Client: The target is an anti-sigma factor antagonist: MSQGPRRLLRLETVDGVTVVSFVDTKIVTEEQIQEVGEQLYSLVEDEGHKSLLLNFGNVQYLSSAALGKLINLKKKVAAVKGKLKLCCIHPDLLEVFRITRLDQVFEIYPEEQTALDKF

The starting minibinder is: SREERLRKLRRDLDRSFSEWIELVDKYIKDPKLVRELKEDKKAVMKRFDAHGNESFFARLLDAIQFVIALIKDFYEN

Predicted structure:
Amino acid sequence: MSQGPRRLLRLETVDGVTVVSFVDTKIVTEEQIQEVGEQLYSLVEDEGHKSLLLNFGNVQYLSSAALGKLINLKKKVAAVKGKLKLCCIHPDLLEVFRITRLDQVFEIYPEEQTALDKF
Amino acid sequence: SREERLRKLRRDLDRSFSEWIELVDKYIKDPKLVRELKEDKKAVMKRFDAHGNESFFARLLDAIQFVIALIKDFYEN
Repeated sequence: MSQGPRRLLRLETVDGVTVVSFVDTKIVTEEQIQEVGEQLYSLVEDEGHKSLLLNFGNVQYLSSAALGKLINLKKKVAAVKGKLKLCCIHPDLLEVFRITRLDQVFEIYPEEQTALDKF
Repeated sequence: SREERLRKLRRDLDRSFSEWIELVDKYIKDPKLVRELKEDKKAVMKRFDAHGNESFFARLLDAIQFVIALIKDFYEN
């Protein structure tokens, strides 16, 4: 299975779902954020993935710019009638999502298998 | 200094939370949500004053500013 260059993402397929993990614990620079976004968009637009689970288990920090990329990814997945779910968000970051109601924008699960069971 | 950074962070968080509430009141017009956000702001600012974790509150501020930008983009053009 060809996945192209995934320098910032790690992919695996589990029961028809594309599970995306992030190689770096922090995606901070403008260049890293842009590149992560481009690689995520390509999974949908160029490679035809429609069921995406983003696993944030390795991610300690997510900036507003990265949140913008996630909103755009959600729109692109919706445009192809796909499903986008998030999982394994660190408790401090999850609390930020809850306070800002971003947890109502995204489908978020505590664990990867729990999310997989709901596809 | 750390003290100067925390004072600025508190001011920015207070202002941004208030701006968010004003935008929800103006454009979304959901009085229950406005009330909840006012209660949330009060709790957040109390927590900041008791246990100033600079990292957490800086992340929260960034996320609030992002939500403000989303609301403005959708409703103001």

Consultant: All structures and binding changes here are computed predictions, not measurements.

Client: How would you categorise the first round's mutation, Arg47→Met in the binder's second helix: affinity-enhancing, affinity-reducing or affinity-neutral?

Consultant: Affinity-reducing, the model predicts. Arg47 forms a salt bridge with target Glu95, whereas uncharged methionine finds no lasting partner. Losing that charge pair probably explains the drop, and the starting design remains our reference.

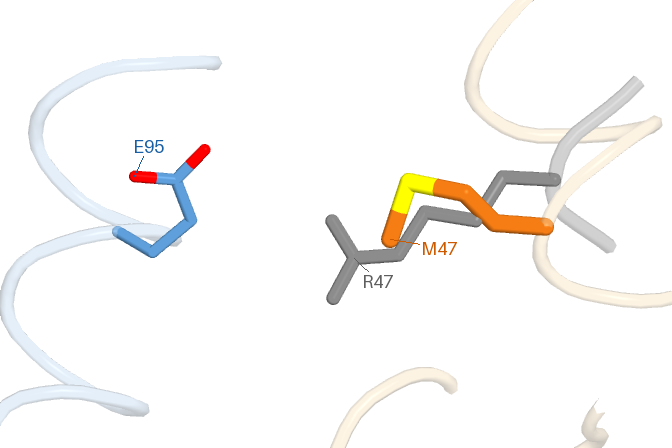
Arg47→Met beside target Glu95, with the old side chain gray, the new one orange and target residues blue. Each close-up shows one of several predicted models, with close polar atoms joined by dashes; the text goes by what most predictions agree on, which may be fewer bonds.

Client: Would you expect Phe66→Met, in the binder's third helix, to destabilise the complex?

Consultant: Yes, the complex is likely destabilised. The phenylalanine ring rests against target Ser64, Leu67, Gly68, Ile71 and Leu102. Methionine reaches only the leucines, and binder Asp62 loses its hydrogen bond to the target's Ser64 backbone. A narrow, flexible chain seems to cover this patch less well than a broad ring.

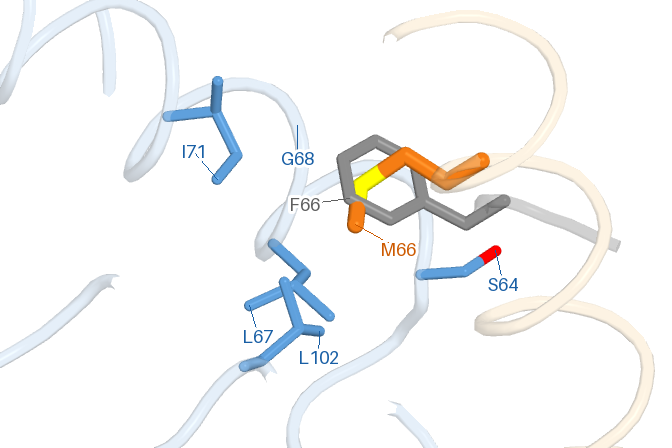
Phe66→Met with target Ser64, Leu67, Gly68, Ile71 and Leu102.

Client: Is Leu60→Tyr, on the same helix, predicted to strengthen or weaken binding?

Consultant: Predicted to weaken it greatly. Leu60 nestles against target Val96 and Ile99; tyrosine keeps only Ile99, and the binder shifts. Contacts form elsewhere with target Arg101 and Ile99, but binder Arg47 loses its salt bridge and Phe56 leaves target Glu95 and Val96. The larger ring probably does not fit the original arrangement.

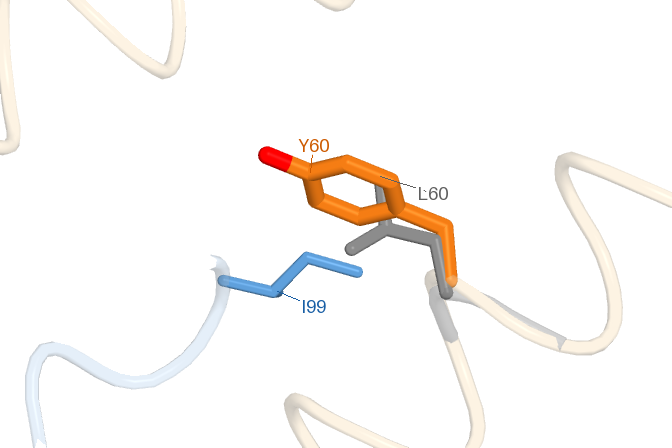
Leu60→Tyr near target Ile99, with the old binder superimposed on the new pose.

Client: Would Leu60→Trp tighten or loosen the grip on the target?

Consultant: Loosen it sharply, by prediction. The model cannot place this variant reliably, so its contacts are unknown. Crowding where leucine meets target Val96 and Ile99 is a plausible cause, consistent with tyrosine.

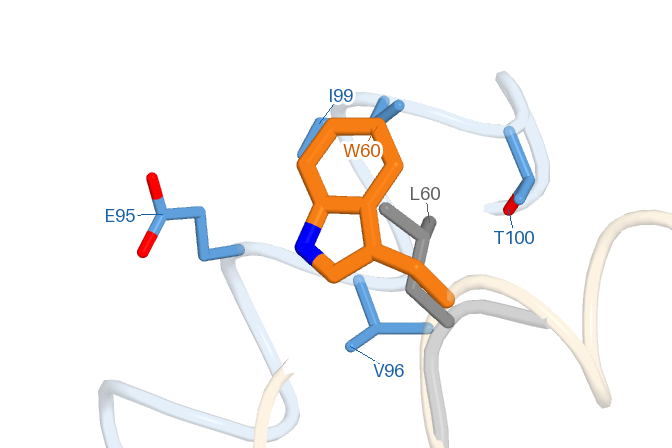
Leu60→Trp overlaid on the reference pose, with target Glu95, Val96, Ile99 and Thr100.

Client: How would you categorise Arg59→Gln, next door?

Consultant: Affinity-enhancing in the model, so this becomes the reference. Arginine lies against target Tyr61 and hydrogen-bonds to the Gln60 backbone. Glutamine keeps Tyr61, bonds to the target's Leu62 backbone instead, and reaches its Leu93 and Val96. Binder Ala63 now meets target Thr100, while binder Asp62 trades its bond with the Ser64 backbone for one with Tyr61. A shorter, neutral side chain may settle more easily beside this nonpolar surface.

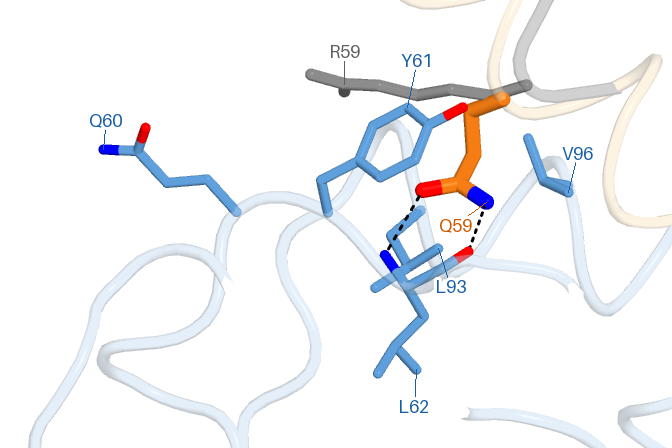
Arg59→Gln with target Gln60, Tyr61, Leu62, Leu93 and Val96.

Client: With Gln59 in place, would Leu60→Val destabilise the complex?

Consultant: Yes, that is the prediction. Valine holds target Ile99 but loses Val96, and binder Gln59 gives up its backbone bond and its contact with target Leu93. Binder Val44 and Phe56 move into contact with Ile99 without making up the loss. With smaller and larger replacements both faring worse, leucine's size appears well matched.

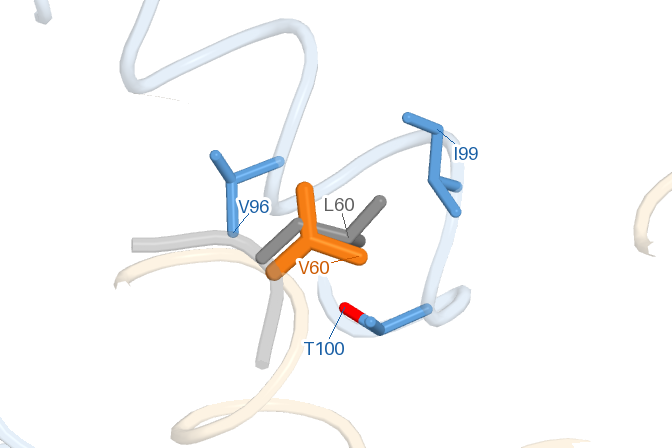
Leu60→Val with target Val96, Ile99 and Thr100.

Client: Is Phe56→Asn, earlier in the third helix, predicted to strengthen or weaken binding?

Consultant: Predicted to weaken it. The ring spans Asp92, Glu95 and Val96 along a target helix, while asparagine only grazes Asp92 and Val96. A small polar group presumably buries too little surface.

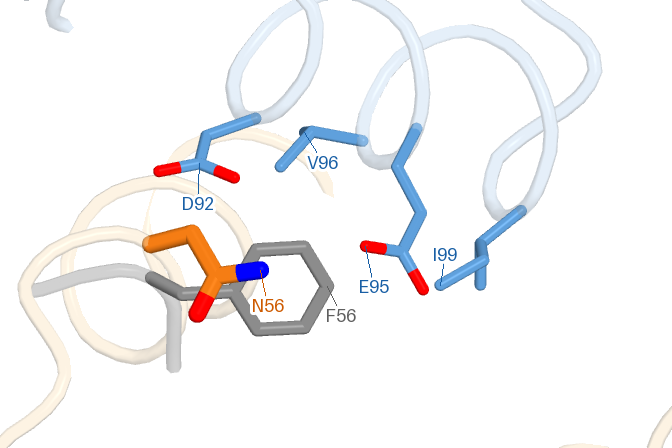
Phe56→Asn with target Asp92, Glu95, Val96 and Ile99.

Client: Would Asn53→Asp, in a binder loop, tighten or loosen the grip?

Consultant: Neither, the model suggests, so the reference stands. Asparagine hardly meets target Asp92, and aspartate puts a like charge near it. Repulsion could be expected, but perhaps water screens it at this peripheral spot.

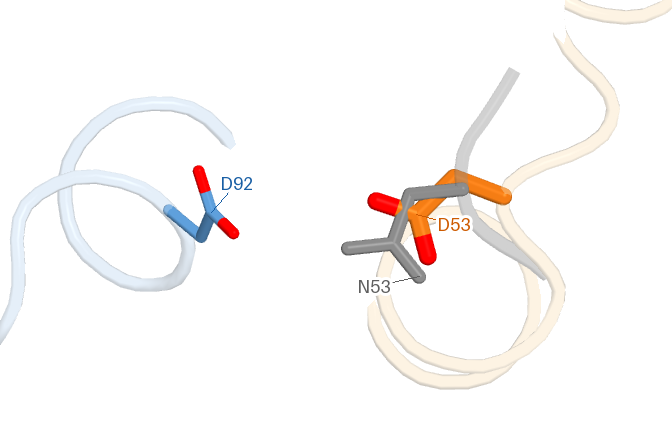
Asn53→Asp near target Asp92.

Client: Which category does Phe56→Ile fall into?

Consultant: Affinity-reducing, as modelled. Isoleucine retains target Asp92 and Val96 but misses Glu95. Being hydrophobic is apparently not enough here; the ring's reach seems to matter too.

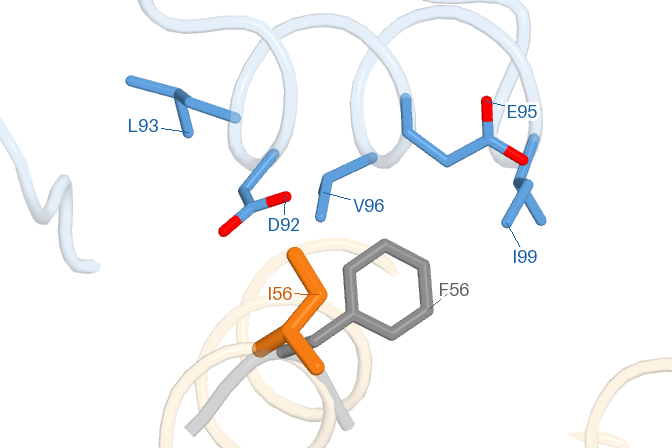
Phe56→Ile with target Asp92, Leu93, Glu95, Val96 and Ile99.

Client: Would you expect Val44→Ala, in the second helix, to destabilise the complex?

Consultant: No, predicted stability stays about the same, and Val44 is retained. Valine only brushes target Ile99, so probably little is lost when alanine falls out of reach.

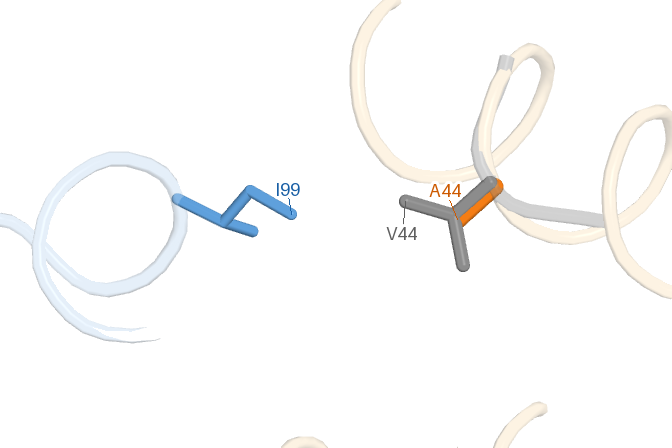
Val44→Ala near target Ile99.

Client: Is Ala63→Trp, in the third helix, predicted to strengthen or weaken binding?

Consultant: Predicted to strengthen it, and Trp63 joins Gln59 in the reference. Alanine touches only target Thr100. Tryptophan contacts the target's Leu62, Ser64, Leu67, Leu93, Val96, Phe97, Thr100 and Leu102, and hydrogen-bonds to that Leu62's backbone. It appears to fill a largely hydrophobic pocket while satisfying its ring NH.

Its binder neighbours adjust. Gln59 lets go of target Leu93 and Val96, and Asp62 leaves target Tyr61 to sit against Ser64, bonding to both its backbone and side chain.

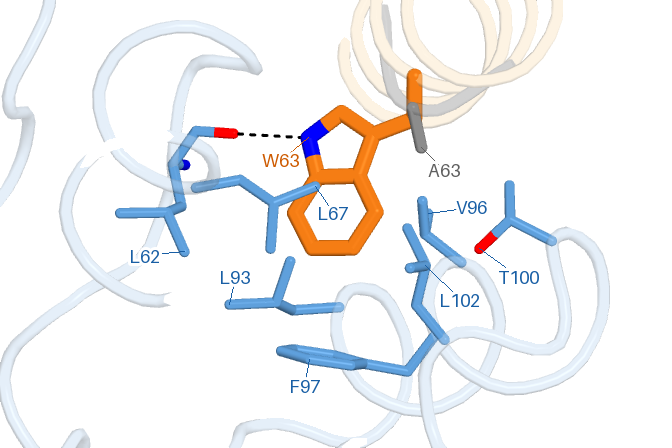
Ala63→Trp with target Leu62, Leu67, Leu93, Val96, Phe97, Thr100 and Leu102.

Client: On that reference, would Gln59→Met tighten or loosen the grip?

Consultant: Neither, by prediction, so Gln59 stays. Methionine keeps target Tyr61 and exchanges the backbone hydrogen bond for packing against target Leu62, Leu93 and Val96. The added nonpolar contact may roughly repay the lost bond.

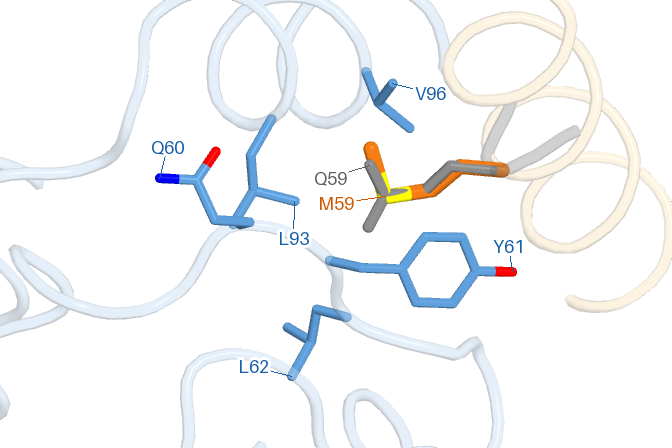
Gln59→Met with target Gln60, Tyr61, Leu62, Leu93 and Val96.

Client: How would you categorise the adjacent mutation Ala58→Ile?

Consultant: Affinity-neutral in the model, and it is not carried forward. Either side chain merely skims target Tyr61, so the extra bulk seems to go unused. Binder Gln59 regains target Val96, with no clear benefit.

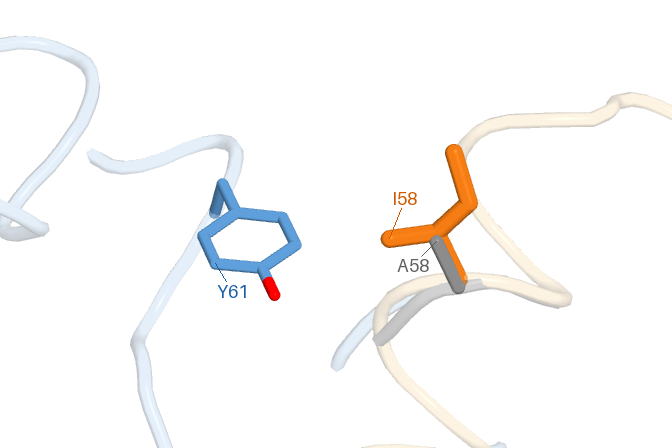
Ala58→Ile near target Tyr61.

Client: Would Asp62→Phe, also in the binder's third helix, destabilise the complex?

Consultant: Yes, it is expected to. Aspartate's hydrogen bonds to target Ser64 disappear, and the ring makes only glancing contact with Tyr61 and Ser64. Binder Val67 picks up target Leu102, but binder Leu60 loses Val96. This site seems to need a hydrogen-bond acceptor more than bulk.

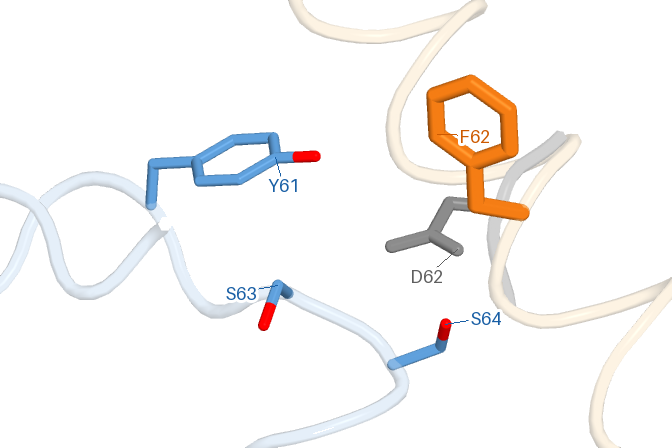
Asp62→Phe with target Tyr61, Ser63 and Ser64.

Client: Is Asp62→Ser predicted to strengthen or weaken binding?

Consultant: Predicted to weaken it. Serine scarcely reaches target Ser64 and makes neither hydrogen bond, and binder Leu60 again loses target Val96. Both rounds suggest that aspartate's reach and carboxylate geometry matter, beyond simple polarity.

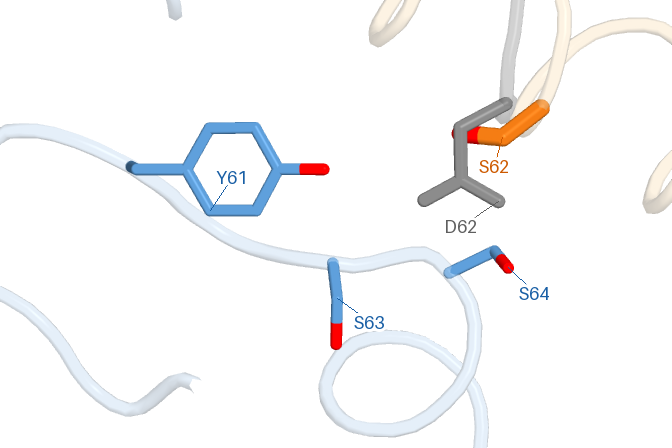
Asp62→Ser with target Tyr61, Ser63 and Ser64.

Client: Would Glu36→Gln, in the second helix, tighten or loosen the grip?

Consultant: Neither, as computed, and Glu36 remains. Its salt bridge with target Arg101 dwindles to a faint contact. Binder Asp40 also pairs with that arginine, which may cushion the loss.

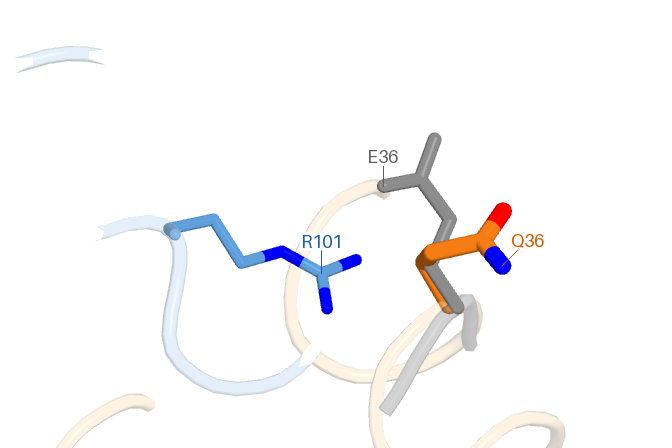
Glu36→Gln beside target Arg101.

Client: And which category fits Phe56→Tyr?

Consultant: Affinity-neutral by prediction, leaving the reference unchanged. Tyrosine covers target Asp92, Glu95 and Val96 just as phenylalanine does. Set against asparagine and isoleucine, this suggests the aromatic ring is what counts, with little added by the hydroxyl.

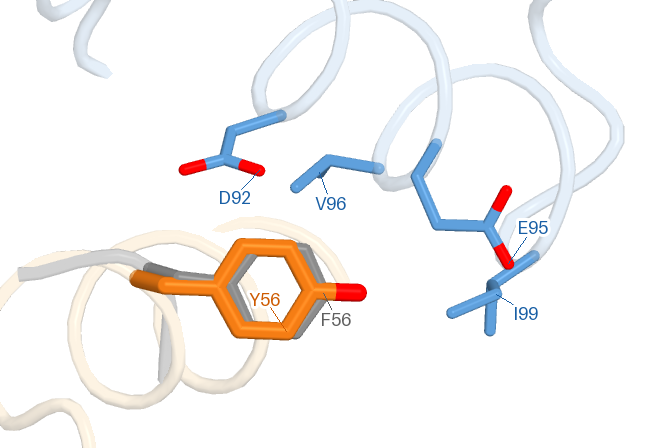
Phe56→Tyr with target Asp92, Glu95, Val96 and Ile99.

Client: Which design comes out best overall?

Consultant: The one carrying Arg59→Gln and Ala63→Trp, predicted to bind far better than the start: SREERLRKLRRDLDRSFSEWIELVDKYIKDPKLVRELKEDKKAVMKRFDAHGNESFFAQLLDWIQFVIALIKDFYEN

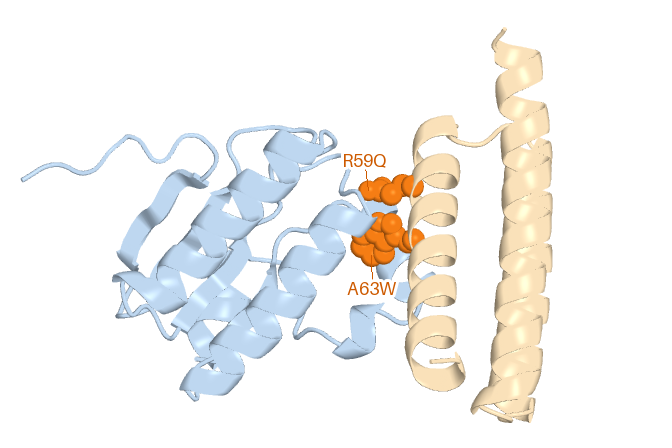
The whole final complex, with the target pale blue, the binder pale orange, and the Arg59→Gln and Ala63→Trp side chains as orange spheres.

Client: So what does this target want from a binder?

Consultant: The predictions favor an interface carried by the binder's third helix, with tryptophan at 63 in the target's hydrophobic pocket. Around it they favor phenylalanine at 66, phenylalanine or tyrosine at 56, and leucine at 60. Facing the target's loop, they prefer aspartate at 62 to bond with nearby Ser64, and glutamine or methionine at 59.

On the second helix, the salt bridge from Arg47 to target Glu95 appears useful in the starting design, though it is not among the final model's contacts. Glu36 and Asp40 both pair with target Arg101, and Glu36's charge seems dispensable with Asp40 present. The mutations tried at 44, 53 and 58 matter little.

The predictions argue against aromatic bulk or the shorter valine at 60, removing the rings at 56 or 66, and giving up Asp62's hydrogen bonds.